Client: The target is DNA polymerase subunit beta from Bacteroidales.

Target sequence: MRSLNEYIEIIRKCSDVLRSYFGVTSLRIFGSVARNEQKEDSDVDVCVDMKPNLFLHVELKKFLEEQFGCPVDVVRFHKNMNDFLRRQIEKDGILISL

Starting nanobody, numbered sequentially along the chain: EVQLVESGGGLVQPGRSLTLSCAASGFTVSSYMMGWYRQAPGKQRELVAAIVGERALAADSVKGRFTISRDNAKNSIYLQMNSLRPEDTALYYCAAIDLRSSAEDKYWGQGTQVTVSS

Co-folded model of the target and the binder:
Amino acid sequence: MRSLNEYIEIIRKCSDVLRSYFGVTSLRIFGSVARNEQKEDSDVDVCVDMKPNLFLHVELKKFLEEQFGCPVDVVRFHKNMNDFLRRQIEKDGILISL
Amino acid sequence: EVQLVESGGGLVQPGRSLTLSCAASGFTVSSYMMGWYRQAPGKQRELVAAIVGERALAADSVKGRFTISRDNAKNSIYLQMNSLRPEDTALYYCAAIDLRSSAEDKYWGQGTQVTVSS
């Protein structure tokens, strides 16, 4: 399992692909990795700002899993999302400039 | 030493096709994220297409017209550009990023000029 800074590095290196193919305008890492509490079997939780597209959502998850080498949970930010989840992202989400 | 050498640029008429090549040395292209970028005069350099692992991705601006590919035996990547438009006129660069390195290095070729004009 990688550190938060290592995941940030991978995201930064992929920023052009994230913007130009996936249309991601902002990305946050949240959850256990953002709190530096990850275990060897942890998922990496990411929240993205992008237009809704089920195909691209699935592709983005697979793309990030390939680069991270571990399971990735991708959540698209929207105003009607679950309040608990939104608060978790706001509380410990780490914004990565793309 | 990492080197990227682009070739295949030139002057072509609108609607025609070109294939750009990028020969790499000092690393294995399958181990890196490889990409084609372009820079038109007075504009910022922009991603055109990328290949990483088994995924070949094209930017929306060229989707359906440009295709990136990789030949591991020749340690090279290619950009097939179809239905060229004057707006595709730019200096085209090959780039390589080592996703496993902690360094922020992105390697660039010298660029090859593509000019689409009547």

Consultant: All the structures and effects here come from computation, and none from experiment.

Client: The first mutant is M33I. The binder's Met33, in CDR1, grazes target Lys13, Cys14 and Val17. What happens?

Consultant: The edit is computed to be unfavorable, so the starting design remains the template. Ile33 still brushes Lys13 and Cys14 but misses Val17, perhaps because a branched side chain lacks methionine's flexible reach.

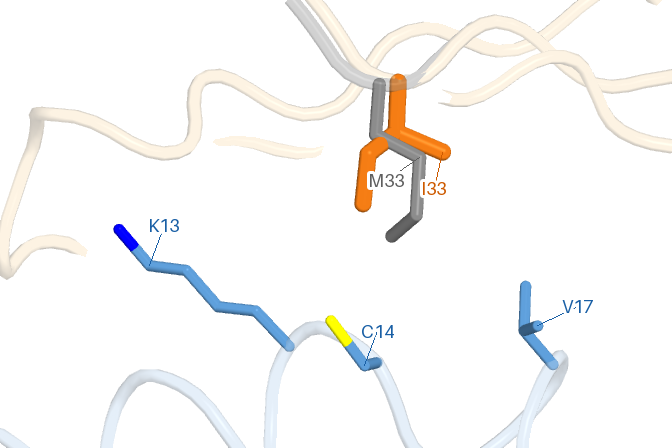
M33I, with the old side chain in gray, the new one in orange, and target Lys13, Cys14 and Val17 in blue. In every panel, a dashed line is a polar contact in that particular model; the text follows the consensus of the predictions, so the two can differ.

Client: What about S102N in CDR3, where serine has no lasting contact with the target?

Consultant: It comes out neutral and is not kept. Asn102 only skims target Lys13, probably too lightly to matter.

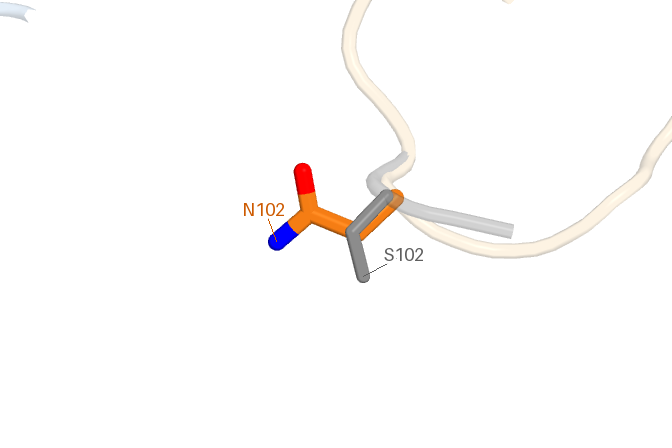
S102N, with no target residue close enough to draw.

Client: Val52 in CDR2 lightly touches target Phe63 and Gln67. How does V52Y fare?

Consultant: This mutant is computed to be strongly unfavorable. No reliable pose emerges, so its contacts are unknown. An aromatic ring may simply be too big for the space valine occupies.

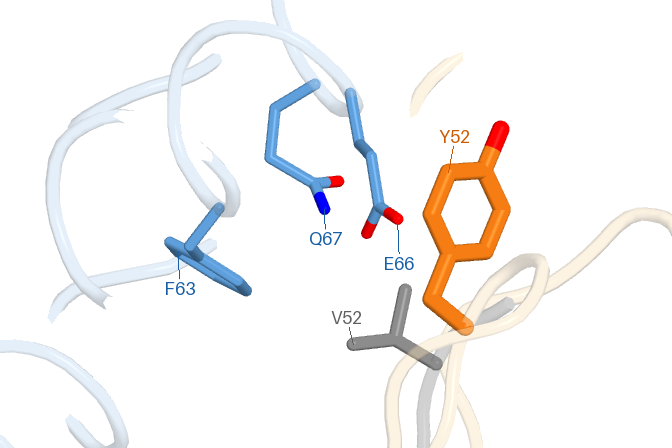
V52Y near target Phe63, Glu66 and Gln67.

Client: Next come R55K, S101A and A103Y together. Arg55 in CDR2 lies against target Phe63 and forms a salt bridge with Glu66, while Ser101 and Ala103 in CDR3 make backbone hydrogen bonds to target Lys13.

Consultant: The combination is computed to be unfavorable. Lys55 pairs with target Glu59 instead, leaving Phe63 and Glu66. Ala101 keeps its backbone bond, whereas Tyr103 only grazes target Glu9 and Lys13. Those losses may outweigh the relief of a like-charge approach between binder Glu104 and Glu9, but no single edit can be blamed.

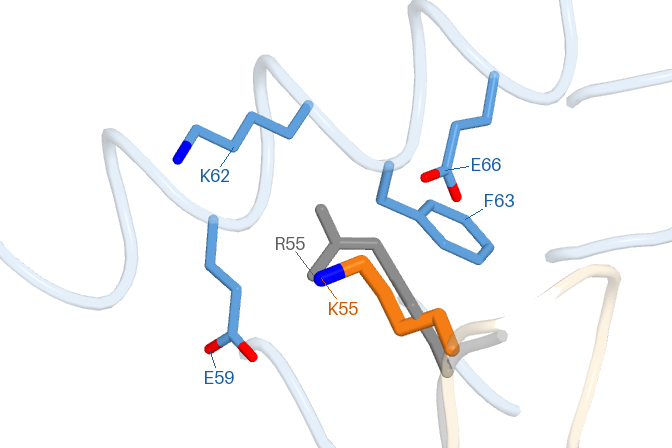
R55K among target Glu59, Lys62, Phe63 and Glu66.

Client: And Y32F, A103S and E104T? Tyr32 in CDR1 has no stable contact, Ala103 has its backbone bond to target Lys13, and Glu104 in CDR3 rests against target Glu9.

Consultant: Together they are computed to be favorable, and this mutant becomes the template. Phe32 stays off the target, Ser103 keeps the backbone bond, and Thr104 sits against both Glu9 and Lys13. Removing the repulsion between two glutamates is a likely reason, although E104T is not tested alone.

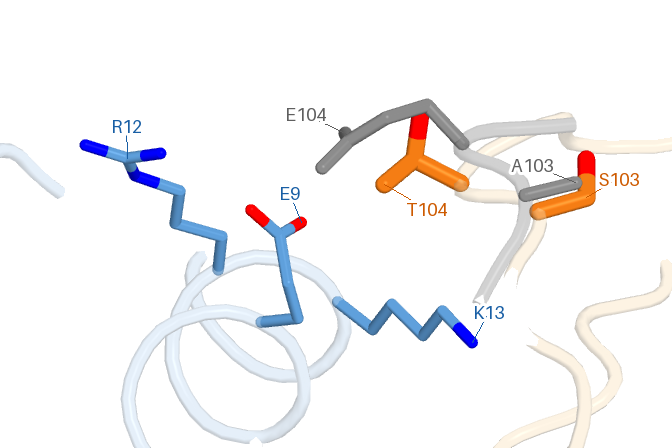
E104T and A103S beside target Glu9, Arg12 and Lys13.

Client: Now take R55K, I97V and S101T. Arg55 contacts target Lys62, Phe63 and Glu66. In CDR3, Ile97 leans on target Lys13, and Ser101 bonds to it through the backbone.

Consultant: The computed effect is unfavorable, so the template stands. Val97 and Thr101 preserve their contacts, but Lys55 loses the Glu66 salt bridge and its packing, and hardly reaches target Glu59. Both mutants carrying R55K lose that bridge, which suggests that arginine's longer reach and flat guanidinium group matter, though other edits accompany it each time.

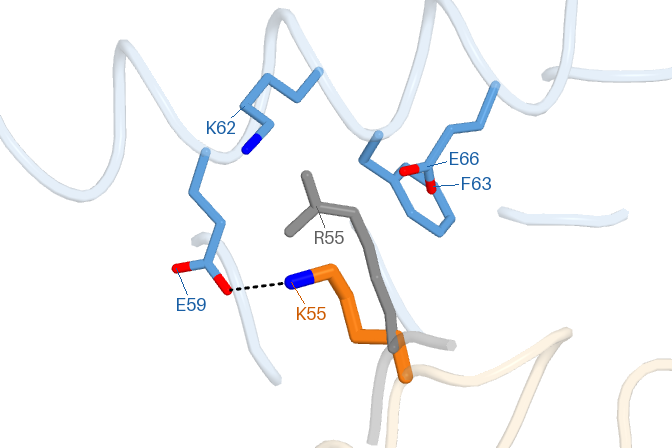
R55K with target Glu59, Lys62, Phe63 and Glu66.

Client: What does S103R do? The serine's backbone hydrogen bonds to target Lys13.

Consultant: It is computed to be neutral, and serine stays. Arg103 makes the same bond, which needs only main-chain atoms, so the longer side chain seems to add little.

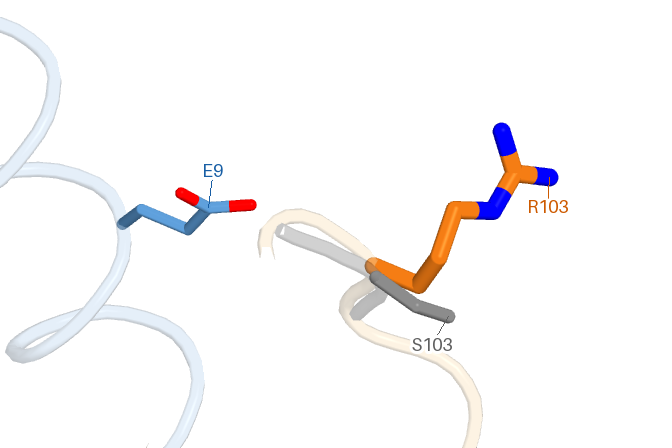
S103R near target Glu9.

Client: Leu57 in CDR2 rests on target Tyr21 and Phe63. What about L57Y?

Consultant: That edit is computed to be favorable and joins the template. Tyr57 keeps both partners and also reaches target Val17 and Phe22. Elsewhere, binder Leu99 gains a backbone hydrogen bond to target Lys13, while binder Val52 loses its packing against Phe63. The broad ring probably covers this largely aromatic patch more fully.

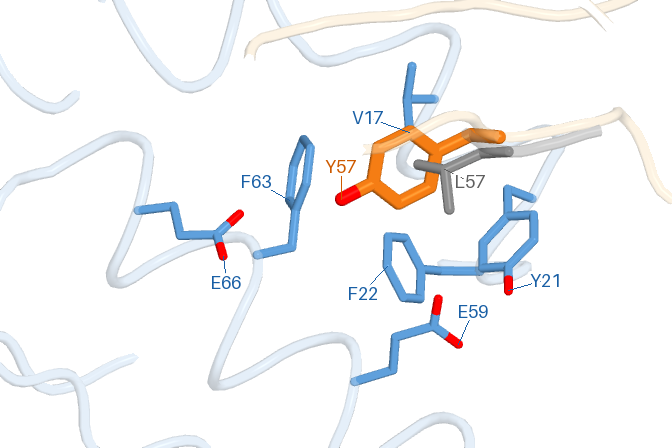
L57Y with target Val17, Tyr21, Phe22 and Phe63.

Client: Asp98 in CDR3 makes a backbone hydrogen bond to target Lys13. How does D98Y compare?

Consultant: Unfavorably, by the computation. Tyr98 retains the bond, but binder Leu99 and Thr104 lose their respective bond and packing with Lys13, and binder Arg55 loses packing with target Glu66. Aspartate may help hold the loop in shape.

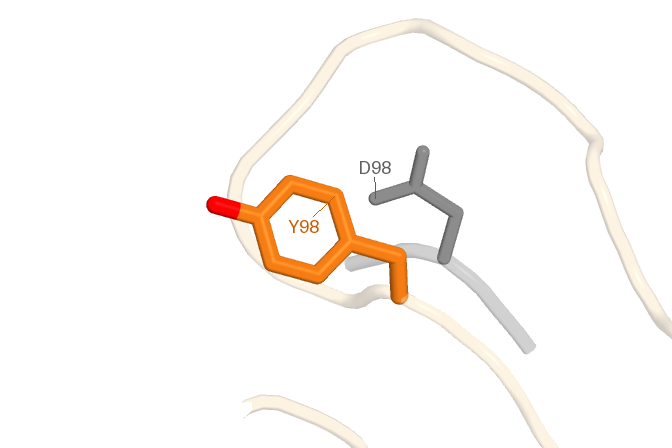
D98Y, with no target residue near enough to show.

Client: Consider I97W, S102Y and K106Y, all in CDR3. Ile97 lies against target Lys13, Ser102 grazes target Glu9, and Lys106 forms a salt bridge with target Asp16.

Consultant: This set is computed to be highly unfavorable, and the binder cannot be placed with confidence. Tyrosine cannot replace lysine's charge, and three large rings may crowd the loop, but their effects cannot be separated.

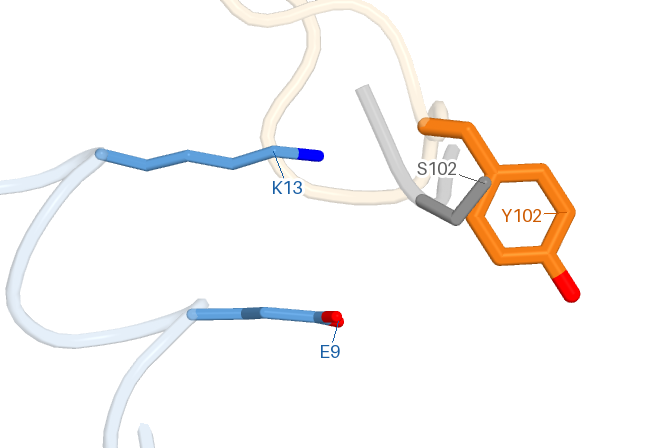
S102Y near target Glu9 and Lys13.

Client: Ala58 in CDR2 just reaches target Tyr21. Does A58V change anything?

Consultant: The prediction is neutral, so the template is unchanged. Val58 touches Tyr21 just as faintly, and binder Arg55 loses its packing with target Lys62. The extra methyl groups apparently find little to rest on.

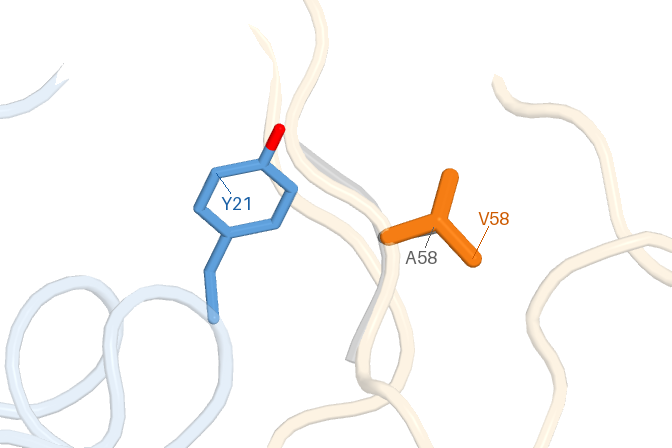
A58V beside target Tyr21.

Client: What of Y57G, I97L and S102G? Tyr57 covers target Val17, Tyr21, Phe22 and Phe63, Ile97 meets target Lys13, and Ser102 skims target Glu9.

Consultant: The result is computed to be strongly unfavorable, with no dependable pose. Stripping the side chain from position 57 plausibly costs much of the hydrophobic contact. The glycines could also loosen their loops, and I97L may contribute.

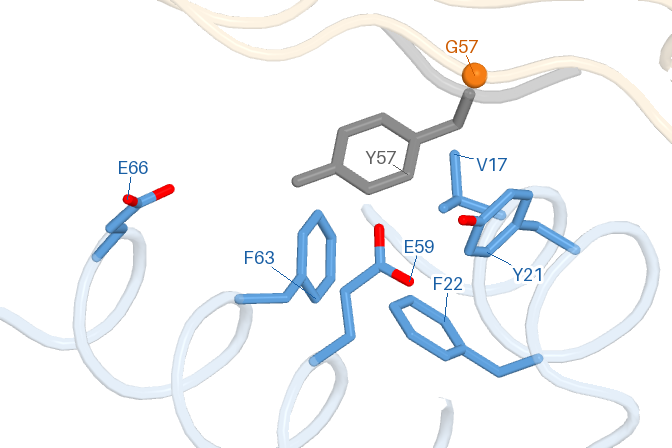
Y57G, laid onto the earlier design's pose, with target Val17, Tyr21, Phe22 and Phe63.

Client: And A59L? This CDR2 alanine brushes target Ser20.

Consultant: It is computed to be neutral and is not carried forward. Leu59 settles against Ser20, while binder Met33 loses packing with target Cys14. The gain and the loss may cancel, and a small polar serine offers leucine little to bury.

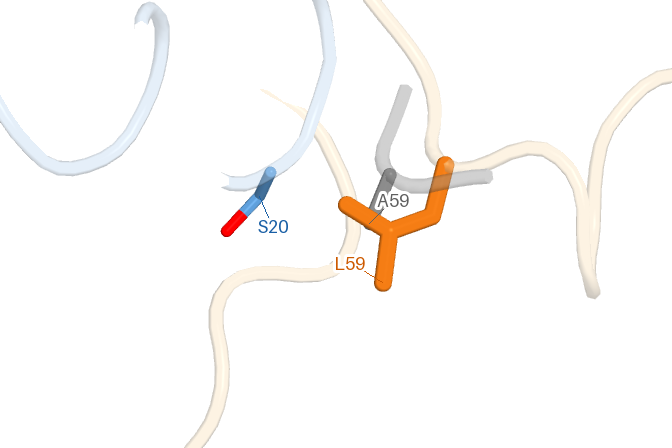
A59L beside target Ser20.

Client: How about A58P, at the alanine that lightly touches target Tyr21?

Consultant: Proline is computed to be favorable, making this the new template. Pro58 nestles against Tyr21, although binder Arg55 loses packing with target Glu66 while keeping the salt bridge. Proline rings sit well against aromatic rings, and the restricted backbone may also steady this stretch.

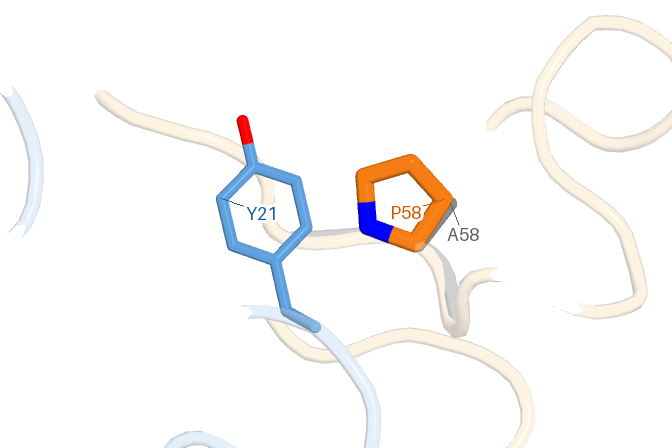
A58P beside target Tyr21.

Client: Next are Y57F, P58A and R100E. Tyr57 spans target Val17, Tyr21, Phe22 and Phe63, Pro58 rests on Tyr21, and Arg100 in CDR3 grazes target Lys13.

Consultant: This mutant is computed to be unfavorable. Phe57 keeps the same partners and Glu100 still grazes Lys13, but Ala58 has only a faint contact with Tyr21. Binder Asp60 also loses a backbone-to-backbone hydrogen bond with target Ser20. Added packing by binder Val52 and Arg55 does not compensate. Losing proline is the likeliest cause, since that reverses a favorable single edit.

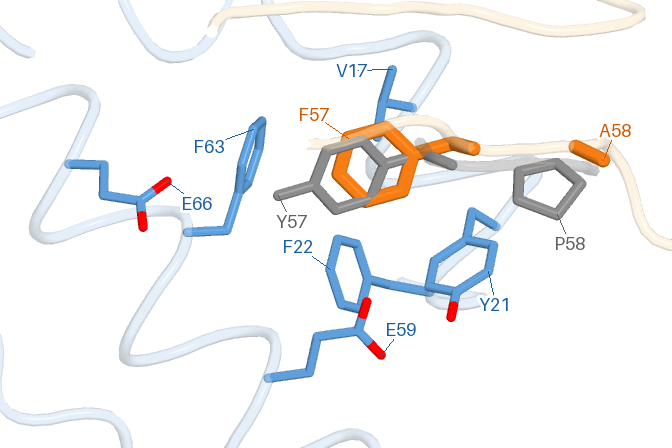
Y57F and P58A with target Val17, Tyr21, Phe22 and Phe63.

Client: What if P58Y replaces the proline lying against target Tyr21?

Consultant: The computed effect is strongly unfavorable. Tyr58 hardly meets Tyr21, and the bond between binder Asp60 and target Ser20 is lost again, though binder Leu99 gains packing with target Lys13. Alongside alanine and valine, this suggests that position 58 benefits from proline's shape more than from size.

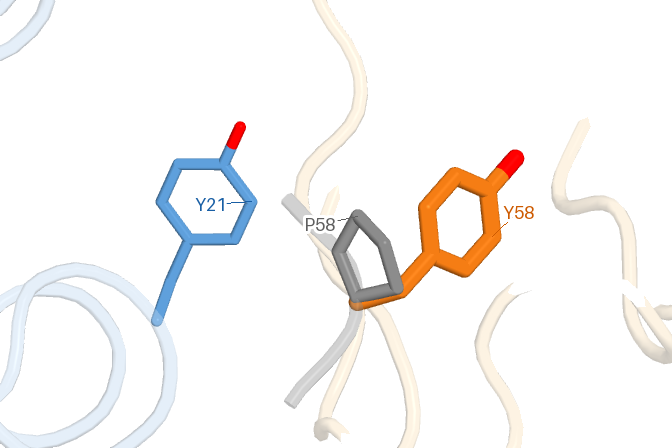
P58Y beside target Tyr21.

Client: Now Y57L, R100A and S102T. Tyr57 contacts target Val17, Tyr21, Phe22 and Phe63. Arg100 and Ser102 brush target Lys13, and Ser102 also brushes target Glu9.

Consultant: Overall they are computed to be neutral, and the template stays. Leu57 loses only Phe22, while Ala100 and Thr102 remain peripheral. Binder Arg55 gains packing with target Phe63 and Glu66 and no longer sits close to the positive charge of target Lys62. That may offset the smaller side chain, so tyrosine's earlier advantage could depend on context or be masked by the other edits.

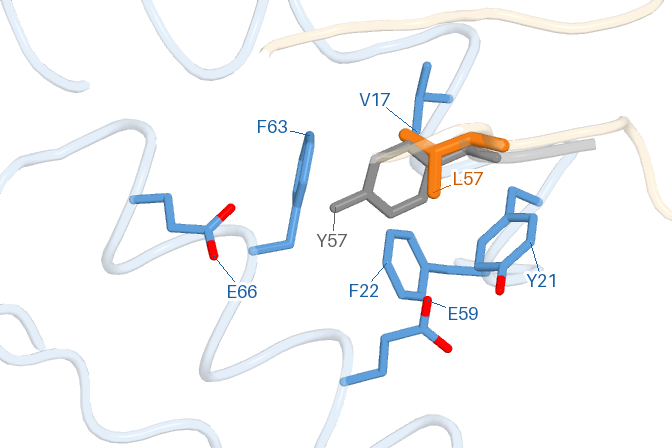
Y57L with target Val17, Tyr21, Phe22 and Phe63.

Client: F32Y restores the original residue where phenylalanine has no regular target contact. Does it matter?

Consultant: The reversal is computed to be neutral, so Phe32 remains. Tyr32 makes no lasting contact either, which suggests that the earlier gain from Y32F, A103S and E104T comes from the CDR3 edits.

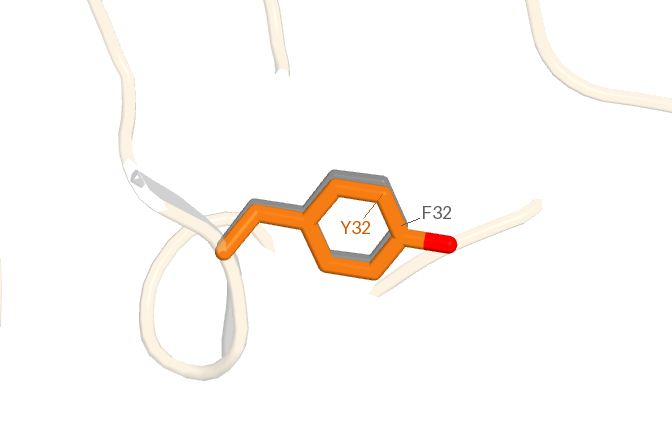
F32Y, with no target residue within drawing range.

Client: And S103H? In this template, Ser103 only skims target Lys13.

Consultant: Neutral is the prediction, and the edit is not adopted. His103 makes a backbone hydrogen bond to Lys13, and binder Leu99 gains packing there. The contacts do not explain why no benefit follows.

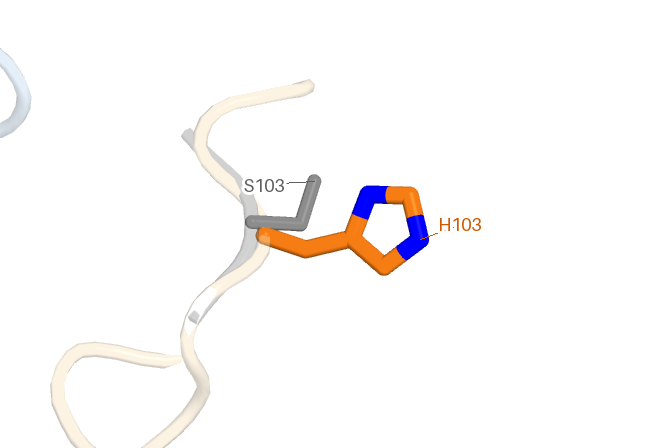
S103H, with no target residue close enough to appear.

Client: Which design is best overall?

Consultant: The template carrying Y32F, L57Y, A58P, A103S and E104T. It is computed to be far more favorable than the start, and its interface is predicted with confidence.

Its sequence is: EVQLVESGGGLVQPGRSLTLSCAASGFTVSSFMMGWYRQAPGKQRELVAAIVGERAYPADSVKGRFTISRDNAKNSIYLQMNSLRPEDTALYYCAAIDLRSSSTDKYWGQGTQVTVSS

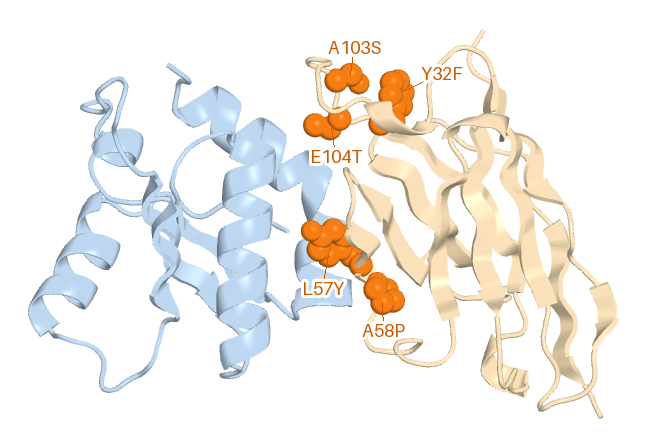
The whole final complex, with the target in pale blue, the binder in pale orange and the side chains that differ from the start as orange spheres.

Client: So what does this target want from a binder?

Consultant: On this helical surface, the predictions favor a large hydrophobic side chain at binder position 57, over target Val17, Tyr21, Phe22 and Phe63. Tyrosine beats leucine in the direct comparison. They favor proline at 58 against Tyr21, with the backbone of binder Asp60 bonded to target Ser20, and probably arginine at 55 to pair with target Glu66.

In CDR3, they favor a loop that offers target Lys13 backbone hydrogen bonds from Asp98, Leu99 and Ser101, with packing from Ile97 and Thr104. An uncharged residue at 104 appears to suit the nearby target Glu9. Binder Lys106 and framework Tyr37 engage target Asp16 through a salt bridge and a hydrogen bond, and framework Leu47 lies across target Asp16, Val17 and Ser20, though none of these three binder positions is tested alone.

The predictions argue against tyrosine at binder positions 52, 58 and 98, and isoleucine at 33. Less directly, they disfavor lysine at 55, glycine at 57 and several new aromatic rings in CDR3 at once. The single edits at 32, 59, 102 and 103 make little computed difference.